The binder covers a patch of strands and loops on a gamma-glutamylcyclotransferase AIG2-like domain-containing protein from Bacillales. The strands offer nonpolar side chains and exposed backbone, a neighboring loop is crowded with arginines and glutamates, and a helix brings more positive charge to one edge.

The target sequence is: MIPVFVYGTLLEGESNHHVVASYTLSSRPGVVYGKLYDCGDYPAIVLAGYGDGDLVEGWWLIVTEEGLARMDALEEYYGPGMPNDYERIWVRDARREEREGWIYAWADSRGCPAISGRSWRKYRESRQTVAERAPADPS

The starting binder is an antibody Fv with these heavy and light variable domains: VH: QVQLVQSGAEVKKPGASVKVSCKAFGYTFTDDLIHWVRQAPGQGLEWVGWIYPDNGKTNYAQKFQGRVTMTRDTSISTAYMELSRLRSDDTAVYYCARDEIGKMELDIWGQGTMVTVSS VL: DIQMTQSPSSVSASVGDRVTIACRASESVTKLLNWYQQRPGKAPQLLIYAASKLQSGVPSRFSGSGSGTDFTLTINSLQPEDFATYYCQQGWMYPVTFGGGTKLEIK

Here is the predicted structure of the unmutated complex.
């Protein structure tokens, strides 16, 4: 039973949900402190200290060990100290600190523009009203 | 002040449908979940499901899958629960309750709606 | 699904007594356990969250404890208004599940 917070393409209804769907035992909405960045086809979060930043909306998944391994592969996380794309970091829910688990995050924005608001899905949907789009790549 | 106000009591025949409304006051309706919980006479609490008013996403207890539909109208801050193919054992008080996102705690409850299913 | 078992199903006590109600989960829910009070004819009200934290406006005579699978609600000086049914509810994972309830009756 492994809790993981997802906020981007792994969300239900998003392009990469299928990677984890069969390995998800439970899902529920949640929030964490951080800032979202627009990486084109996918988002990245940069975490903030508890109480110190904006809220990012997402979902707490309870996944199997196999589910976590598939998410690690998608996010290009190979372990502590490895040449990772996303880091897998332990985080607490902003509204219920007793709820905690893994998140895939960046250390910094990598020069990507910040997303206005709390939600990748809302942001992506507003972009689709204005610009051509394809389903977001994994992140 | 934060409150949830539900529609009035309903009397239905087996095989009919019922739609209960839940209007939210005193908070931003789209920020938080609305759960539905029922209580048969003299019995405990049974979770029916929830709706997230922001995007309309739902999660239903398996027992109600295929018979329950939860919807909302964000323009009037109102959530709805519709239960179809009613049976006599669906007779219960139906509550709506707020869950601040991230908490999984039902901190504000509606007054309840009695639904009676009788032939 | 996580099953929640409450005991006793009912208890009779006098004003001023200490009352203890138990709740057991079929698997660990960490500290994510809530308690509700339901007075006759009324909707439930959140009493305790995160096993031991009192909801705003709840009198200090109520307390909760536990972690994992075993949880306790305690009322340290029973008052007439505490005549109600009490439910535990796990906040760990869906589906949401409640205990069967404990009816507290005043002698």
């Amino acid at each position: 039973m492994i809790p993981v917070f997802v906020y981007g393409t792994l969300l239900e209804g998003e392009s990469n949900h299928h990677v984890v769907a069969s390995y998800t035992l439970s899902s529920r909405p949640g929030v964490v402190y951080g800032k979202l960045y627009d990486c084109g086809d996918y988002p990245a979060i940069v975490l903030a200290g508890y109480g110190d930043g904006d809220l990012v909306e997402g979902w707490w998944l309870i996944v199997t060990e196999e589910g976590l391994a598939r998410m690690d592969a998608l996010e290009e996380y190979y372990g502590p100290g490895m040449p990772n794309d996303y880091e897998r970091i332990w985080v607490r829910d902003a509204r219920r600190e007793e709820r905690e688990g893994w998140i895939y995050a960046w250390a910094d924005s990598r020069g990507c523009p910040a997303i206005s608001g709390r939600s990748w899905r809302k942001y992506r949907e507003s972009r689709q009203t204005v610009a051509e789009r394809a389903p977001a790549d994994p992140s | 002040q934060v409150q949830l106000v539900q529609s009035g009591a309903e009397v239905k025949k087996p095989g009919a449908s019922v739609k209960v409304s839940c209007k939210a006051f005193g908070y931003t309706f789209t920020d938080d979940l609305i759960h539905w919980v029922r209580q048969a006479p003299g019995q405990g609490l049974e979770w029916v499901g929830w709706i997230y008013p922001d995007n309309g996403k739902t999660n239903y207890a398996q027992k109600f899958q295929g018979r329950v539909t939860m919807t909302r109208d964000t323009s009037i801050s109102t959530a709805y629960m519709e239960l179809s193919r009613l049976r006599s054992d669906d007779t219960a008080v139906y509550y709506c309750a707020r869950d601040e996102i991230g908490k999984m705690e039902l901190d504000i409850w509606g007054q309840g709606t009695m639904v009676t299913v009788s032939s | 699904d996580i099953q929640m078992t409450q005991s006793p199903s009912s208890v009779s006590a006098s004003v001023g007594d200490r009352v203890t109600i138990a709740c057991r989960a079929s698997e660990s829910v960490t500290k994510l356990l809530n308690w509700y009070q339901q007075r006759p004819g009324k909707a439930p009200q959140l009493l305790i969250y995160a096993a031991s934290k009192l909801q705003s406006g709840v009198p200090s005579r109520f307390s909760g404890s536990g972690s994992g699978t075993d949880f306790t609600l305690t009322i340290n000086s029973l008052q007439p208004e505490d005549f109600a049914t009490y439910y535990c509810q796990q906040g760990w994972m869906y589906p949401v599940t409640f205990g069967g309830g404990t009816k507290l009756e005043i002698k």

Numbering runs sequentially along each chain, without an antibody scheme. Binder residues are labeled heavy or light, and CDR denotes a complementarity-determining region. All structures here are computed, and so is every effect on binding; nothing is measured. Each candidate is built on the best design so far, the current lead, and compared with it.

The first candidate is heavy p.Ile101Leu, in CDR-H3. The isoleucine rests against target Pro29 and Arg95 and forms a backbone hydrogen bond with Arg95. The binder bearing this substitution is predicted to underperform the current lead, so isoleucine stays. The model cannot place the variant reliably, leaving its contacts unknown. Since these side chains are isomers, the position of the branch probably matters to the fit.

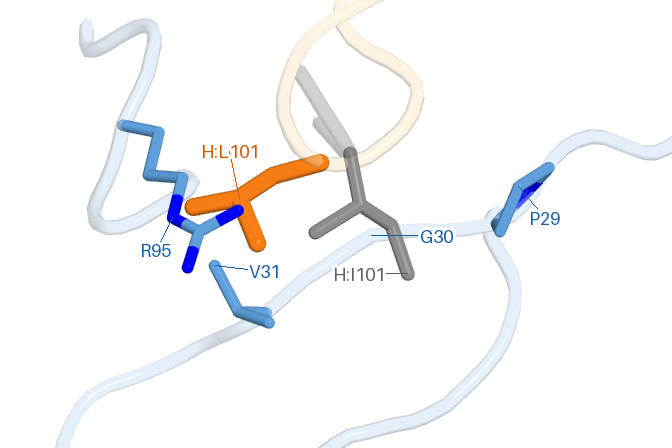
Heavy p.Ile101Leu is overlaid on the earlier pose, with the old side chain gray, the new one orange, and target Pro29, Gly30, Val31 and Arg95 blue. Throughout, dashed lines are the polar contacts of just the one model drawn; the text counts only contacts that most of the models share.

Light p.Tyr94Arg changes a CDR-L3 tyrosine that lies against target Arg28 and has a backbone hydrogen bond to target Ser26. For binding, the substitution is computed to be detrimental, and it is dropped. No dependable pose emerges, but a positive charge beside target Arg28 would plausibly be repelled.

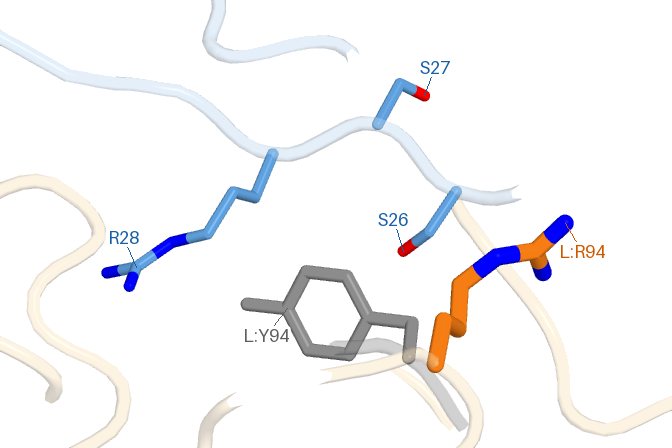
Light p.Tyr94Arg is laid onto the earlier pose beside target Ser26, Ser27 and Arg28.

Heavy p.Lys103Gly removes a CDR-H3 side chain that touches target Arg95 and sits near the like charge of target Arg96. With glycine in place, the target is expected to be engaged about as well as by the current lead, which keeps its lysine. The glycine makes a backbone hydrogen bond to target Arg99. However, heavy Ile101 loses its hydrogen bond to target Arg95, and light Leu32 and Tyr49 lose contact with target Arg96. These losses may cancel the new bond and any relief from repulsion.

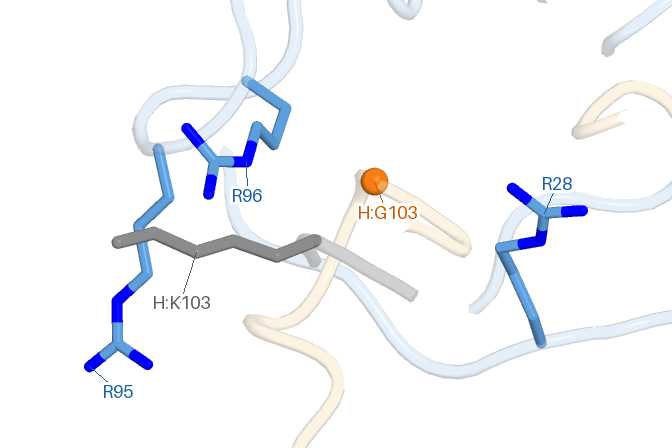
Heavy p.Lys103Gly is shown with target Arg28, Arg95 and Arg96.

Light p.Tyr49Trp enlarges a framework residue that leans on target Arg96. In the prediction, this variant seems to bind less strongly than the current lead, and tyrosine is retained. Its placement is uncertain. Either aromatic side chain can pair with arginine, so the trouble may be the larger ring system or the missing hydroxyl.

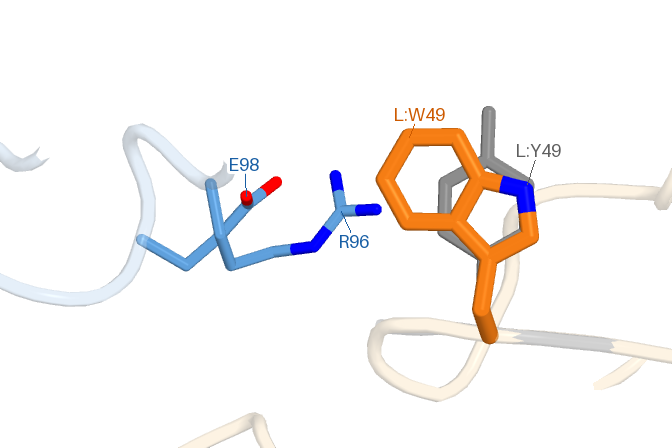
Light p.Tyr49Trp is superimposed on the earlier pose near target Arg96 and Glu98.

Heavy p.Gly102Phe adds a ring where CDR-H3 makes a backbone hydrogen bond to target Arg28. The resulting binder is predicted to fall behind the current lead and is set aside. There is no trustworthy pose to inspect. Glycine allows close approach and unusual backbone angles, and phenylalanine could interfere with either.

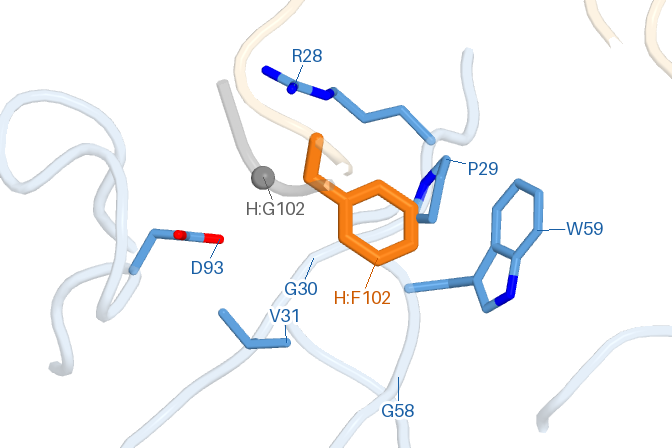
Heavy p.Gly102Phe is overlaid on the earlier pose among target residues including Arg28, Pro29, Trp59 and Asp93.

Light p.Gly91Trp replaces a CDR-L3 glycine that has a backbone hydrogen bond to target Arg99. The computed effect on binding is harmful, so the lead is unchanged. The complex is too uncertain to assign contacts, though a bulky indole may simply not fit this close to the target.

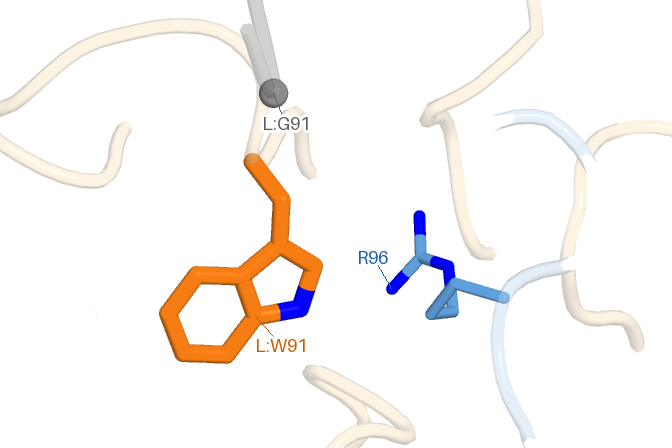
Light p.Gly91Trp appears with target Arg96.

Light p.Gly91Asp puts a short acidic side chain on that same stretch of backbone bonded to target Arg99. With aspartate in place, the target is predicted to be engaged better, and this candidate becomes the current lead. The backbone bond persists while contacts shift elsewhere. Heavy Tyr52 settles against target Pro29 and Trp59, and heavy Asp54 gains a salt bridge to target Arg121. Meanwhile, target Arg95 loses its salt bridge with heavy Asp32 and its packing with heavy Ile101, and heavy Gly102 loses its bond to target Arg28. Negative charge probably suits these arginine-rich surroundings, although the rearrangement prevents crediting any single contact.

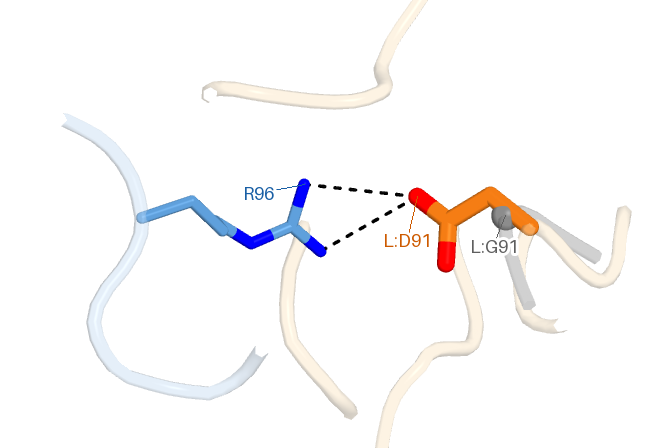
Light p.Gly91Asp appears with target Arg96.

Heavy p.Asp54Glu lengthens the CDR-H2 acid that forms salt bridges with Arg121 and Lys122 on the target's helix. The modeled variant appears to bind about as strongly as the current lead, so aspartate remains. Glutamate preserves the bridges and adds packing against target Lys122. With such flexible partners, charge likely matters more than exact reach.

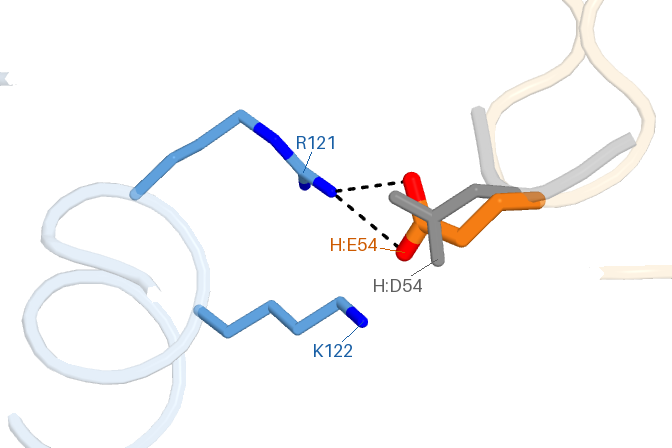
Heavy p.Asp54Glu is drawn beside target Arg121 and Lys122.

Light p.Lys53His alters a CDR-L2 lysine that pairs with the negative charges of target Glu97 and Glu98. The binder bearing histidine is predicted to perform like the current lead and is not carried forward. A hydrogen bond to target Glu98 replaces the salt bridges, and light Tyr94 loses a contact with target Ser27. Surface salt bridges compete with water, which may explain why a mostly neutral polar residue can stand in.

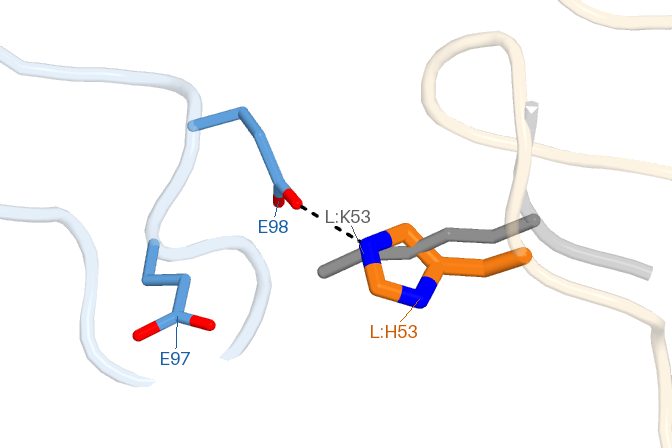
Light p.Lys53His is shown next to target Glu97 and Glu98.

Heavy p.Lys103Trp revisits the CDR-H3 lysine, which now lies along target Arg95 and has a backbone hydrogen bond to target Arg96. For binding, this substitution is predicted to be unfavorable, and lysine stays. Tryptophan presses against target Arg96 in place of those contacts, and heavy Tyr52 parts from target Pro29. Because glycine is tolerated here in the starting design, awkward bulk is a likelier cause than loss of charge.

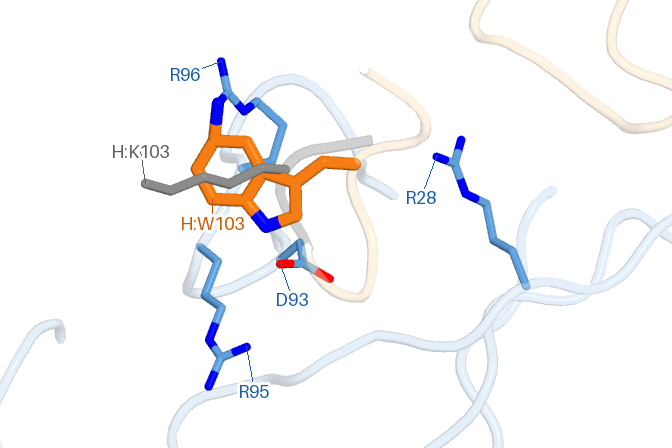
Heavy p.Lys103Trp is seen among target Arg28, Asp93, Arg95 and Arg96.

Heavy p.Asn55Ile exchanges a polar CDR-H2 residue that only grazes target Trp59 and Arg121. With isoleucine in place, computed engagement of the target improves, making this the current lead. The new side chain also just brushes those residues, so the contacts do not explain the gain.

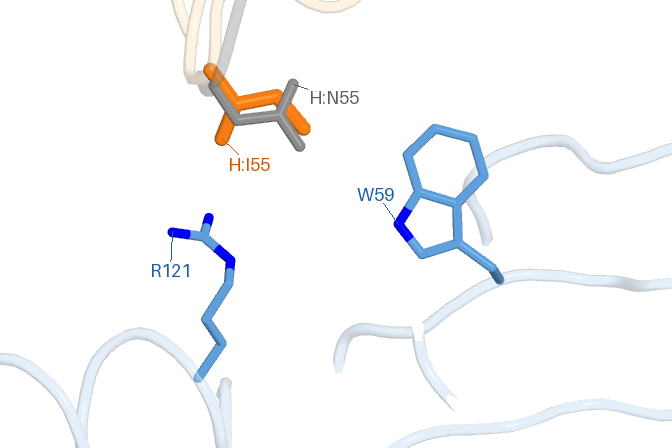
Heavy p.Asn55Ile is drawn with target Trp59 and Arg121.

Light p.Leu32Lys introduces a charge in CDR-L1, where leucine nestles against target Glu98 and Arg99. The prediction suggests that this variant binds far less strongly than the current lead, and it is discarded. No reliable arrangement of the complex results. Lysine might pair with the glutamate, but it would also bring a like charge to the arginine and remove a branched nonpolar surface.

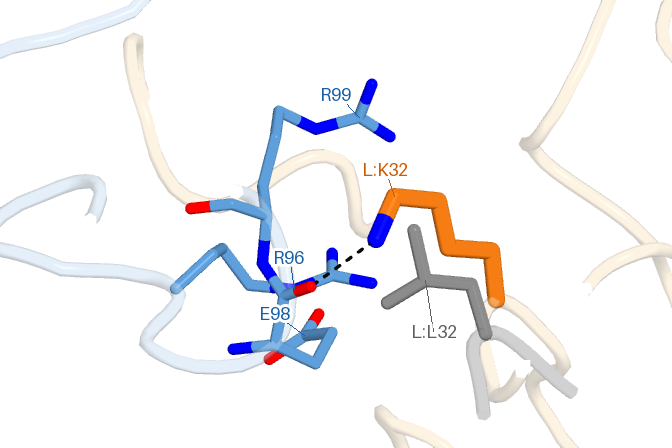
Light p.Leu32Lys is shown with target Arg96, Glu98 and Arg99.

Light p.Leu32Gln puts a neutral polar residue at the same contact with target Glu98 and Arg99. The binder bearing it is predicted to underperform the current lead by a wide margin, so leucine is kept. Again the pose is unresolved, but positive charge alone cannot account for both results. More likely, leucine covers the hydrocarbon stems of the target side chains, a job that polar residues do poorly. Even a charged surface can call for a hydrophobic partner.

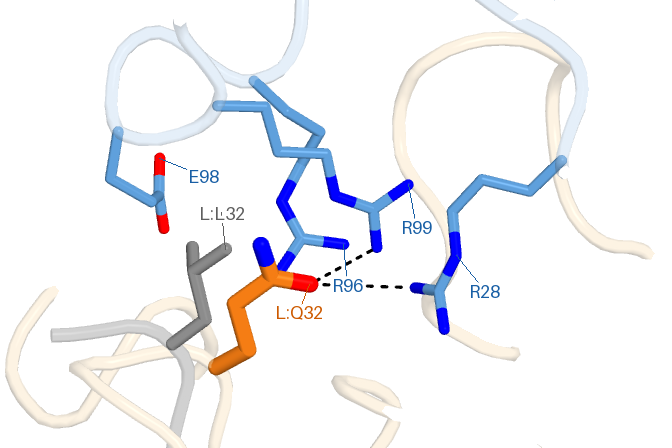
Light p.Leu32Gln is shown with target Arg28, Arg96, Glu98 and Arg99.

Light p.Tyr94Thr shrinks the CDR-L3 residue that now rests on target Ser27 and Arg28 and has a backbone hydrogen bond to target Ser26. For binding, the substitution is computed to be beneficial, and it joins the current lead. Threonine gives up the ring's packing, keeps the backbone bond and adds a further hydrogen bond to target Ser26. Heavy Lys103 also gains contact with target Arg96. A hydroxyl held close to the backbone seems to suit this strand better than the long reach of tyrosine or arginine.

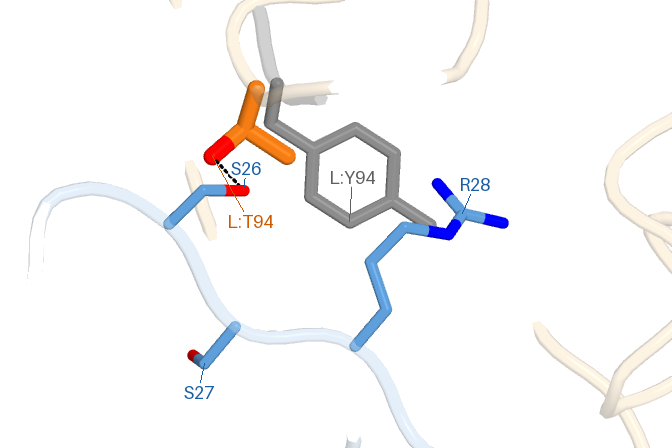
Light p.Tyr94Thr appears alongside target Ser26, Ser27 and Arg28.

Heavy p.Ile55Leu moves the branch of the side chain that skims target Trp59 and Arg121. With leucine in place, the target is predicted to be held about as well as by the current lead, and isoleucine stays. Leucine makes fuller contact with target Arg121 without evident benefit, suggesting that exact shape matters little between these isomers here.

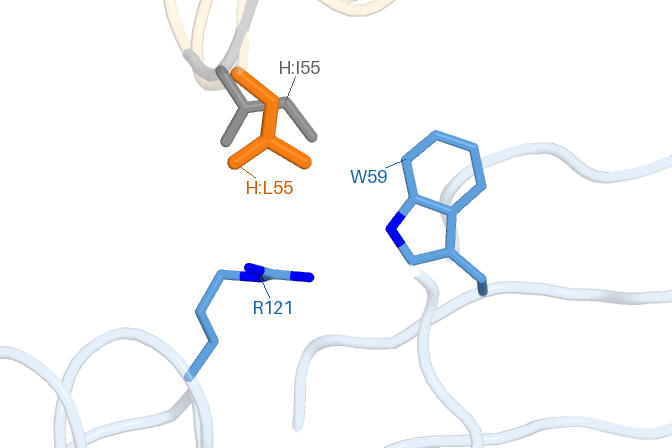
Heavy p.Ile55Leu is drawn with target Trp59 and Arg121.

Heavy p.Lys57Tyr replaces a CDR-H2 lysine that forms a salt bridge with target Glu12 and lies against target Trp59. The variant seems, by computation, to bind about as strongly as the current lead, which is retained. Tyrosine packs against both target residues, so added surface contact may compensate for the lost charge pair.

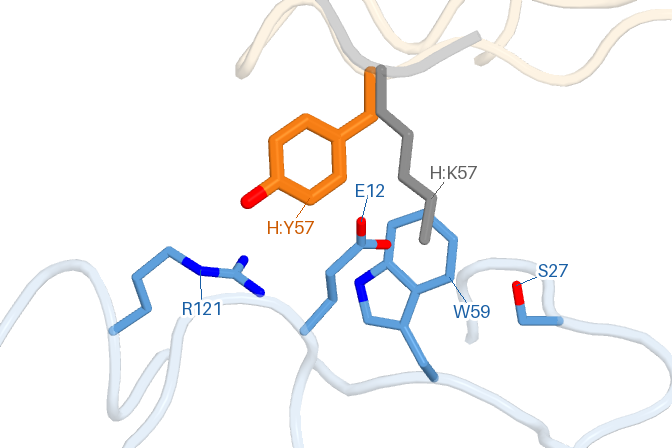
Heavy p.Lys57Tyr is seen with target Glu12, Ser27, Trp59 and Arg121.

The best design overall carries heavy p.Asn55Ile + light p.Gly91Asp + light p.Tyr94Thr, and it is predicted to bind far better than the start. Its interface is modeled with confidence. In that complex, light Asp91 and heavy Asp99 form salt bridges with target Arg28, supporting the idea that an acid suits light position 91.

Its sequence is: VH: QVQLVQSGAEVKKPGASVKVSCKAFGYTFTDDLIHWVRQAPGQGLEWVGWIYPDIGKTNYAQKFQGRVTMTRDTSISTAYMELSRLRSDDTAVYYCARDEIGKMELDIWGQGTMVTVSS VL: DIQMTQSPSSVSASVGDRVTIACRASESVTKLLNWYQQRPGKAPQLLIYAASKLQSGVPSRFSGSGSGTDFTLTINSLQPEDFATYYCQQDWMTPVTFGGGTKLEIK

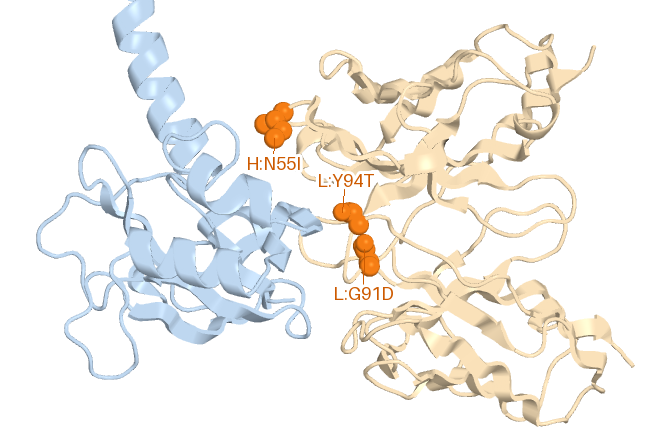
The whole final complex shows the target in pale blue and the binder in pale orange, with side chains that differ from the start as orange spheres.

Against this target, the predictions favor close nonpolar packing combined with acids facing basic residues. On the strands, heavy Leu33, Trp50, Tyr52 and Ile101 cover the patch around target Pro29 and Trp59, while light Trp92 and Met93 meet target Ile62. Of these, only heavy Ile101 is varied, and it is preferred to leucine. Along the target's charged loop, the strongest preference is for hydrophobic leucine at light 32, with tyrosine favored over tryptophan at light 49. Short side chains do well at light 91 and 94: aspartate facing target Arg28, and threonine bonding to target Ser26.

Other positions allow more choice in the models. Heavy 54 takes either acid opposite the target's helix, heavy 55 favors isoleucine or leucine, heavy 57 accepts lysine or tyrosine, and light 53 accepts lysine or histidine. The predictions argue against large aromatics at light 91, heavy 102 and heavy 103, against arginine at light 94, and most strongly against lysine or glutamine in place of light Leu32.